Interviewer: What is the target?

Designer: It is a bacterial DinB-like domain-containing protein, possibly just one domain of it. The binder is a nanobody.

Interviewer: Here are the sequences, each numbered sequentially along its chain.

Target: MSERQAFLSAWERETATTLKVLRAYPGAKEAMKPHDTCRSAKELAWTFAVEGVAGAAAVQGEFKFPPPNMPKMPENWQGTLGEVERAFKKMADEVRKVDDRQLSTTIKFYTAPKQLGDVRRQDFLWLMLNDMIHHRGQFSVYLRMAGGKVPSIYGPSKDEP

Starting nanobody: QVKLQQSGGGLVQPGGSLRLSCAASESLSAAIDVGWYRQAPGNQRELVATIEGFFFTRYADSVKGRFTISRDNAKNTVYLQMNNLEPGDTAVYYCNLEMMYIYAGRGAYWGQGTQVTVSS

Predicted starting complex, target first:
């Protein structure tokens, strides 16, 4: 299995799991924050759209934060969820259009404080996947605090034995 | 090694305005969260304003409608525009950046602090 194929398989599997968690969240509590210094549930959910759009841009050789052509965060939960779904699909679709050679091309980007290094497009895609999994972990706490049931992610949860 | 240089504080009358600046020694292209915090003597540091996930501005209730956070990635600088200042805004103000690096992960950096004093 090529690195591209391994990434695409992981991306599609992990984004399906993330959407399962997001769909379990009670939309009426989109403004809930675990602490006044935290993002709201809707704002945290929006980071998933940013990761998908940024990854899709990186396939095309653009390493920017915020990503170019990022849509505005929708006014409500359902719109936000729809944009997350679209961004996840867009990333997968862009990866399908290219090969490992294209993903092995590099662009200068920060690898550490004050260090520009050669970063493969594929490296940036792995960063977006890792960041999505990190934020999904945070969001599961929001879900439990909002009274929702946390779905099984990598195995049984307290709510899905 | 990443340095945040703050400027723009000082003494101002109630109702006055100040603009705080926080210039970073490297590109803000890696800065996922930026913010301003303040600390009065004897108090804990409190959130004033943040831009999180590049897009989400948040303000403490005490400053809503009076303060505006912004970032200028081209100048590697974060700003806090402070209008209609009140004596309760007197504090040392700190900027904060959270950076994401592709291999080194996340790092948080704080500016040196800028005194703001609002007195009649």
């Amino acid at each position: 299995m090529s690195e591209r194929q391994a990434f695409l398989s992981a991306w599609e599997r992990e984004t399906a799991t993330t959407l399962k968690v997001l769909r379990a969240y009670p939309g009426a509590k989109e403004a809930m924050k675990p602490h006044d210094t935290c993002r709201s549930a809707k704002e945290l959910a929006w980071t998933f759209a940013v990761e998908g759009v940024a990854g899709a841009a990186a396939v095309q050789g653009e390493f920017k934060f915020p990503p170019p052509n990022m849509p505005k965060m929708p006014e409500n939960w359902q719109g936000t969820l729809g944009e997350v779904e679209r961004a996840f699909k867009k990333m997968a679709d862009e990866v399908r259009k290219v090969d490992d050679r294209q993903l092995s091309t590099t662009i200068k980007f920060y690898t550490a404080p004050k260090q520009l290094g050669d970063v493969r497009r594929q490296d940036f895609l792995w960063l977006m996947l890792n960041d999505m999994i990190h934020h999904r972990g945070q969001f599961s706490v929001y879900l439990r605090m909002a009274g929702g049931k946390v779905p099984s992610i990598y195995g049984p949860s307290k709510d899905e034995p | 090694q990443v340095k945040l240089q703050q400027s723009g504080g000082g003494l101002v009358q109630p109702g006055g305005s100040l603009r705080l600046s926080c210039a970073a020694s490297e590109s803000l292209s890696a800065a996922i969260d930026v913010g301003w915090y303040r600390q009065a003597p004897g108090n804990q540091r409190e959130l004033v304003a943040t831009i999180e996930g590049f897009f989400f501005t948040r303000y403490a209730d005490s400053v809503k409608g009076r303060f505006t956070i912004s970032r200028d990635n081209a100048k590697n600088t974060v700003y806090l525009q402070m209008n209609n200042l009140e004596p309760g805004d007197t504090a040392v103000y700190y900027c904060n950046l959270e950076m994401m690096y592709i291999y080194a992960g996340r790092g948080a950096y704080w500016g040196q602090g800028t005194q703001v004093t609002v007195s009649s």

Where does the nanobody sit?

Designer: Its CDR2 loop lies against target Arg39, Glu43, Trp46 and a loop carrying Phe65 and Pro66. CDR3 pairs with the target strand at Tyr110 and Thr111 and reaches the helix bearing Asp123, Leu127 and Asp131, while CDR1 meets Tyr110 and Lys114. All structures and binding effects here are a prediction model's presumably reasonable guesses, and none is measured.

Interviewer: What does Phe56→Lys/Tyr101→Trp do, in CDR2 and CDR3?

Designer: Predicted affinity decreases, so the starting design stays. Phe56 originally rests on target Glu43, Trp46 and Met73, and Tyr101 lies along target Tyr110 to Pro113. The edited nanobody cannot be placed reliably, so neither new contacts nor blame can be assigned.

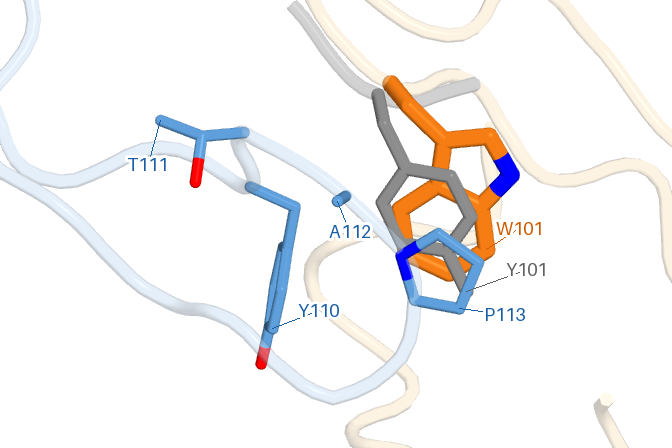
Tyr101→Trp beside target Tyr110, Thr111, Ala112 and Pro113, with the old side chain gray, the new one orange and target residues blue. Here and below, any dashes link polar atoms that lie close in one sampled model; some don't hold up in repeat predictions, and the text doesn't count them.

Interviewer: And Phe56→Asn?

Designer: The modelled interaction gets stronger, and the edit is kept. The smaller, polar Asn only grazes target Trp46 and Met73, but CDR1 gains contacts: Ser27 hydrogen-bonds to target Tyr110, Ala30 leans on that ring, and Glu26 rests against target Lys114. The benefit may come from this resettling, although Phe55 and Tyr103 each give up a contact.

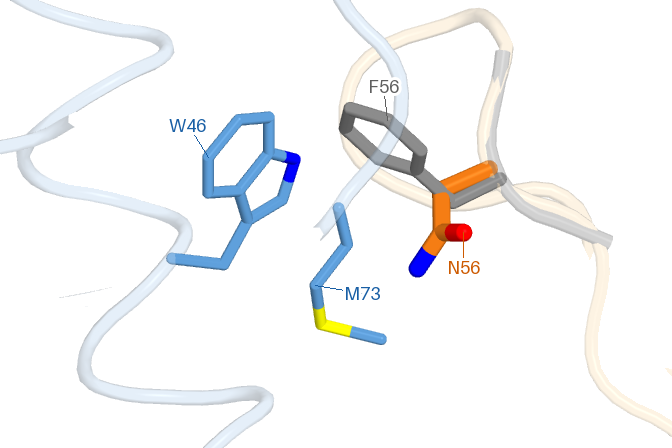
Phe56→Asn near target Trp46 and Met73, with the old binder laid onto the new pose.

Interviewer: What about Gly53→Leu, in CDR2?

Designer: Predicted affinity increases, so Leu53 carries forward. Glycine, having no side chain, hardly reaches target Val50, whereas leucine nestles against Trp46, Thr47 and Val50. It probably fills vacant space on a largely hydrophobic surface.

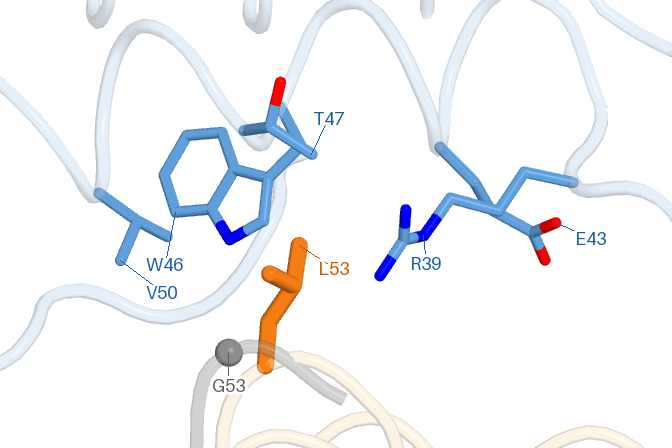
Gly53→Leu among target Arg39, Glu43, Trp46, Thr47 and Val50.

Interviewer: How does Glu26→Trp/Ala30→Asn fare, in CDR1?

Designer: It strengthens the modelled interaction, and both edits stay. Trp26 gives up glutamate's hydrogen bond to the target Lys114 backbone but still lies against that residue. Asn30 touches target Phe65 as well as Tyr110, and framework Val2 meets target Pro113. Broader packing may outweigh the lost hydrogen bonds, including one from Tyr103 to target Asp123, but neither edit can be credited alone.

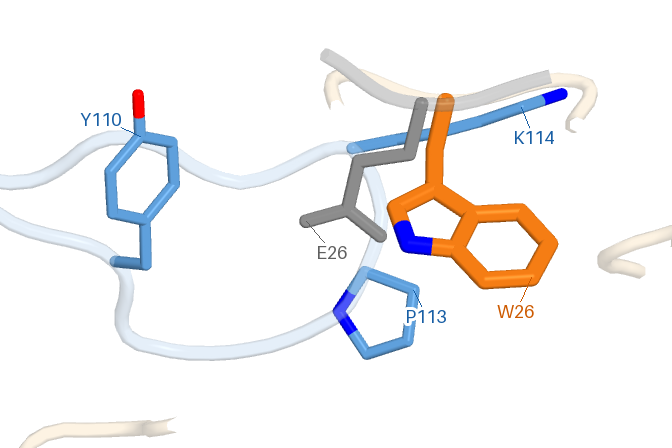
Glu26→Trp near target Tyr110, Pro113 and Lys114.

Interviewer: What happens with Ser29→Leu/Ala104→Arg, in CDR1 and CDR3?

Designer: The modelled interaction is weaker than in the best design so far, so the pair is dropped. Ser29 sits against target Tyr110, while Leu29 merely brushes it, Phe65 and Pro66. Arg104 skims target Pro113, where alanine has no stable contact by this stage. Elsewhere, Leu53 shifts from target Trp46 toward Phe65 and Pro66, and Asp33 loses its salt bridge to target Arg39, which may account for the decline.

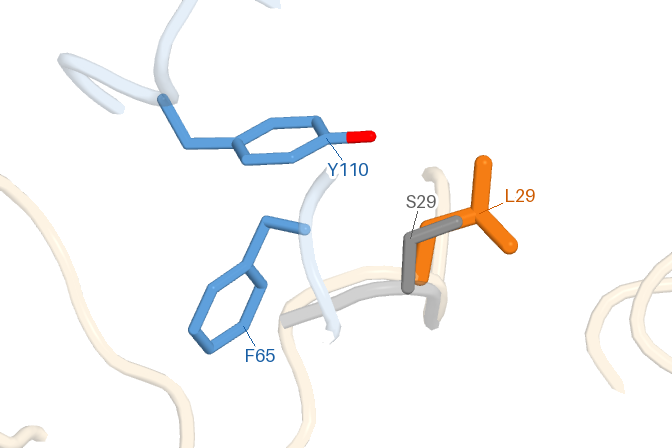
Ser29→Leu beside target Phe65 and Tyr110.

Interviewer: And Ile32→Ser, in CDR1?

Designer: Predicted affinity decreases, and Ile32 stays. Its branched hydrocarbon side chain presses on target Phe65, while serine makes no lasting contact. Serine is presumably too short and polar to cover that ring.

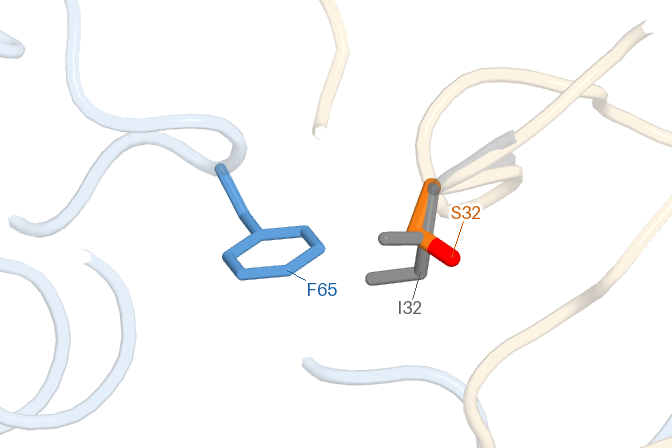
Ile32→Ser beside target Phe65.

Interviewer: What does Ser29→Leu do alone?

Designer: Predicted affinity is essentially unchanged, so it is not adopted. Leucine again trades serine's contact with target Tyr110 for glancing touches on Phe65, Pro66 and Tyr110. Being near hydrophobic residues apparently adds little without a close fit.

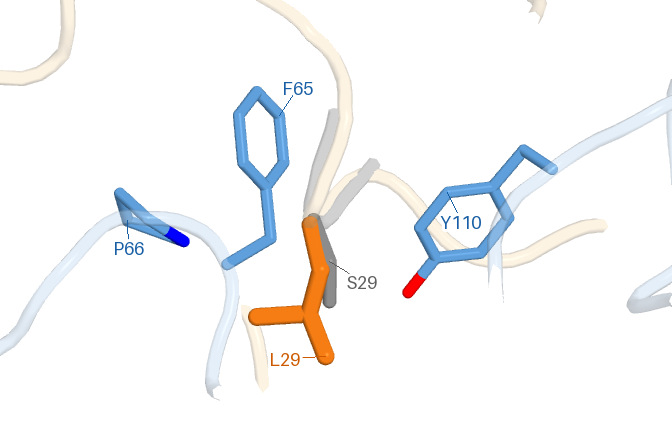
Ser29→Leu near target Phe65, Pro66 and Tyr110.

Interviewer: And Ser29→Leu/Gly107→Glu, which adds an edit in CDR3?

Designer: The modelled interaction stays about level, and neither edit is kept. Leu29 makes the same faint contacts, and position 107 has no steady partner on the target as either glycine or glutamate.

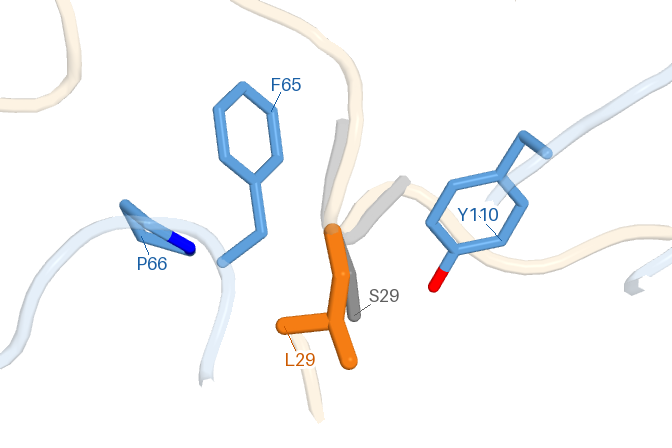
Ser29→Leu, from the paired edit, near target Phe65, Pro66 and Tyr110.

Interviewer: What about Ser29→Ile?

Designer: The modelled interaction gets weaker, so Ser29 remains. Isoleucine touches target Tyr110, as serine does. Asn56 loses target Met73, but that also happens with Leu29, so the contacts do not explain the difference.

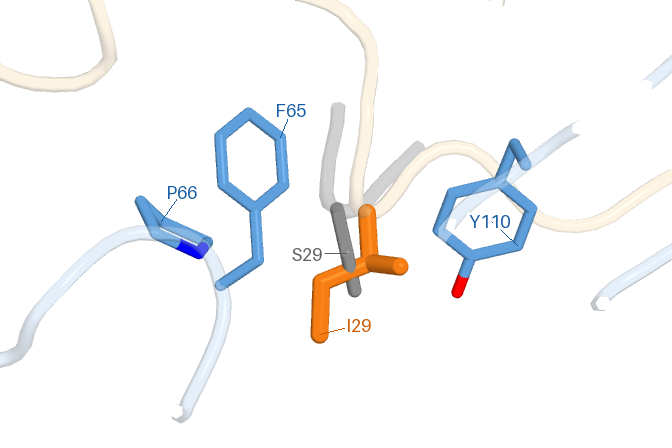
Ser29→Ile near target Phe65, Pro66 and Tyr110.

Interviewer: How does Ala104→Arg fare by itself?

Designer: Predicted affinity holds roughly steady, and the edit is set aside. Neither side chain engages the target consistently. Thus Arg104 and Leu29 are each about neutral alone, though unfavorable as a pair in this background.

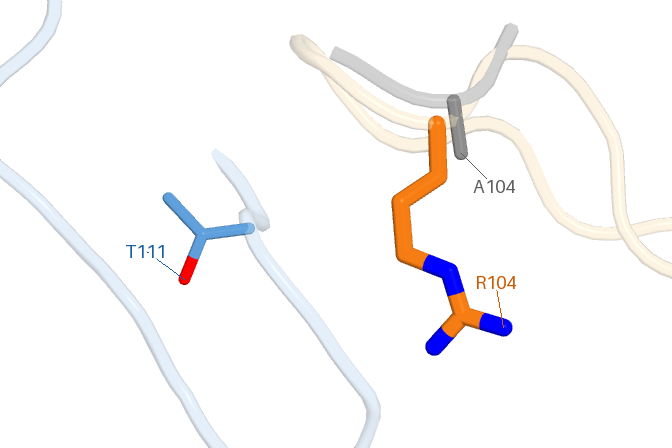
Ala104→Arg near target Thr111.

Interviewer: And Gly105→Leu, in CDR3?

Designer: There is little change in the modelled interaction, so glycine stays. It just brushes target Leu127, and leucine finds no stable partner. Tyr103 gains contacts with target Thr111 and Asp123 while Ile102 loses target Phe124, possibly an even trade.

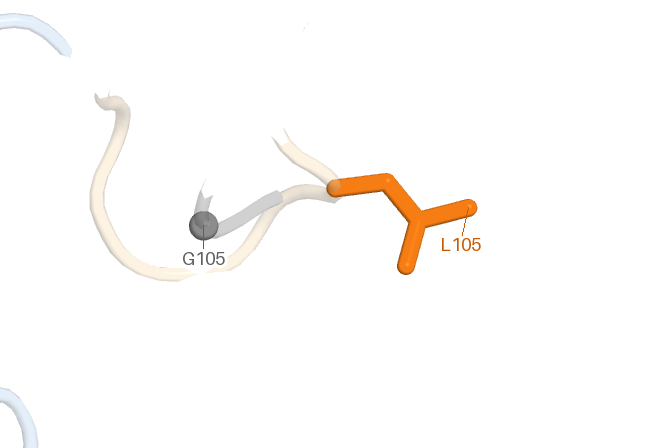
Gly105→Leu, with the old binder laid onto the new pose and no target residue close enough to draw.

Interviewer: What comes of Asp33→Tyr, in CDR1?

Designer: Predicted affinity decreases, and Asp33 is retained. Its negative charge forms a salt bridge with target Arg39, which neutral tyrosine does not replace with any firm contact. Leu53 also slides off target Trp46 and Thr47 toward Phe65 and Pro66. This resembles the step with Ser29→Leu/Ala104→Arg, suggesting that the bridge helps hold neighboring CDR2 in place.

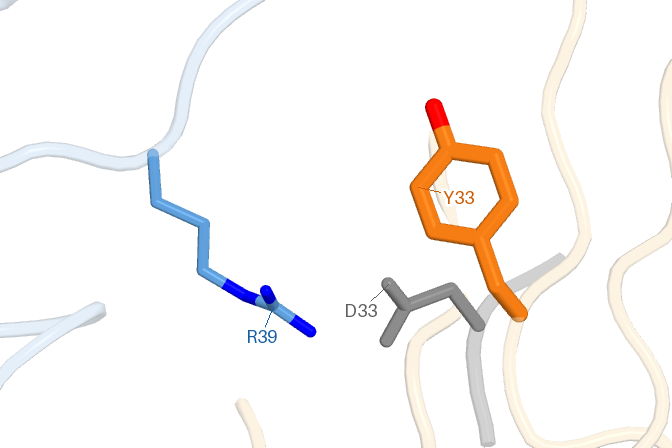
Asp33→Tyr beside target Arg39.

Interviewer: What about Ser29→Leu/Asn56→Phe/Ala104→Arg/Gly107→Glu?

Designer: The modelled interaction gets stronger, making this the best design so far. The restored Phe56 lies against target Glu43 and Met73, where asparagine reaches only Met73, and Arg104 now rests on target Ala112. Leu29 still makes only light contact and Glu107 has no steady partner. Arg58 regains target Glu43, Tyr103 regains its hydrogen bond to target Asp123, and Glu52 escapes a likely repulsion from target Glu43. No single edit can take the credit. Since removing Phe56 helps earlier, its value seems to depend on its surroundings.

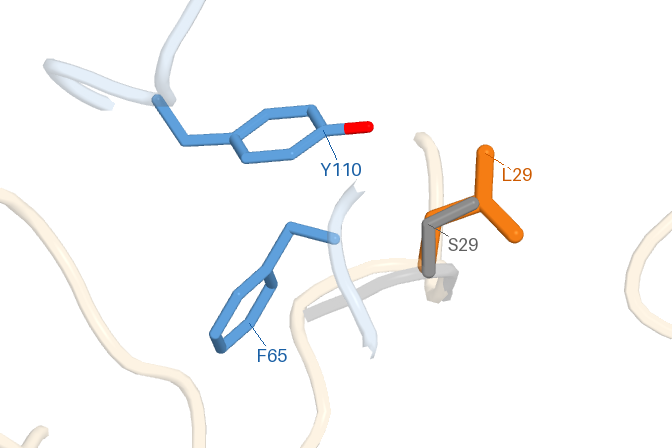
Ser29→Leu, from the combined edit, beside target Phe65 and Tyr110.

Interviewer: And Ser27→Leu, in CDR1?

Designer: It weakens the modelled interaction and is dropped. In this background, both side chains only graze target Tyr110. Trp26 and Asn30 gain contacts with that tyrosine, but Asn30 leaves target Phe65 and framework Gln1 loses its backbone hydrogen bond to target Lys114. The extra bulk may displace the loop unfavorably.

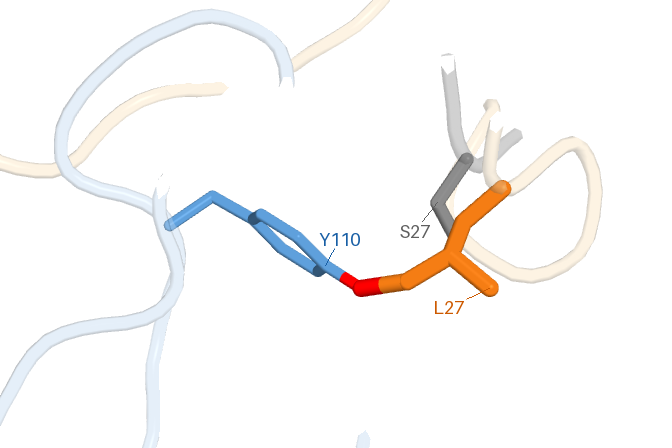
Ser27→Leu beside target Tyr110.

Interviewer: What does Tyr103→Phe/Arg104→Phe do, in CDR3?

Designer: Predicted affinity decreases, so neither edit stays. Tyr103 touches and hydrogen-bonds to target Asp123, whereas phenylalanine lacks the hydroxyl and holds no contact. Phe104 skims target Thr111 in place of arginine's contact with Ala112. The missing hydroxyl is a plausible cause, but this step does not isolate it.

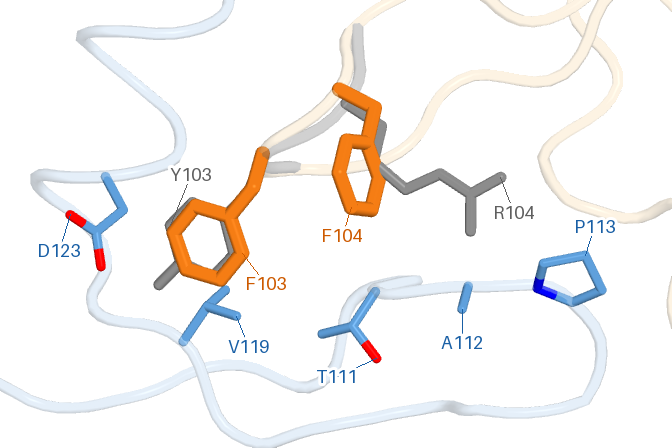
Tyr103→Phe/Arg104→Phe near target Thr111, Ala112, Pro113, Val119 and Asp123.

Interviewer: Which design comes out best overall?

Designer: The one carrying Glu26→Trp/Ser29→Leu/Ala30→Asn/Gly53→Leu/Ala104→Arg/Gly107→Glu, with Phe56 as at the start. Its predicted affinity is far higher than the starting design's, though the modelled interface is only moderately certain.

Final nanobody: QVKLQQSGGGLVQPGGSLRLSCAASWSLLNAIDVGWYRQAPGNQRELVATIELFFFTRYADSVKGRFTISRDNAKNTVYLQMNNLEPGDTAVYYCNLEMMYIYRGREAYWGQGTQVTVSS

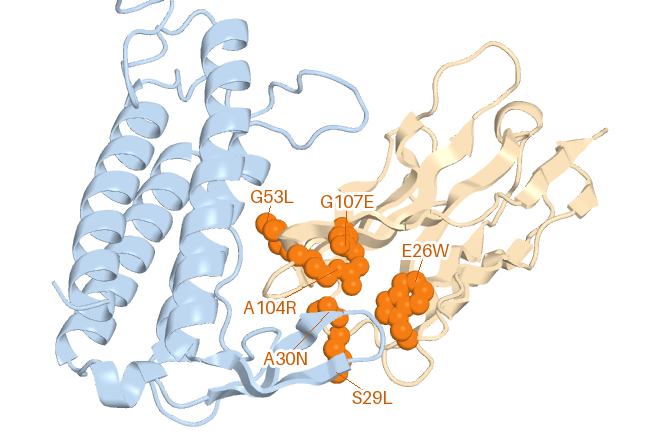
The final complex, with the target pale blue, the binder pale orange and side chains that differ from the start as orange spheres.

Interviewer: So what does this target want from a binder?

Designer: The predictions favor hydrophobic side chains that fit closely: Leu53 against target Trp46, Thr47 and Val50, and Ile32 against target Phe65. They also favor an acidic residue at binder position 33, facing target Arg39.

The rest of the interface is supported by modelled contacts, without single edits to confirm it. Aromatic residues at binder positions 54 to 56 cover target Phe65, Pro66, Met70 and Met73. In CDR3, Tyr101 follows target Tyr110 to Pro113, Ile102 sits among target Val119, Phe124 and Leu127, and Tyr103 and Arg106 give target Asp123 and Asp131 polar partners.

The predictions argue against serine at binder position 32, tyrosine at 33, leucine at 27, isoleucine at 29, and phenylalanines at both 103 and 104. Larger side chains at 104, 105 or 107 show no clear benefit of their own, and combinations need judging as a whole, because their effects do not simply add.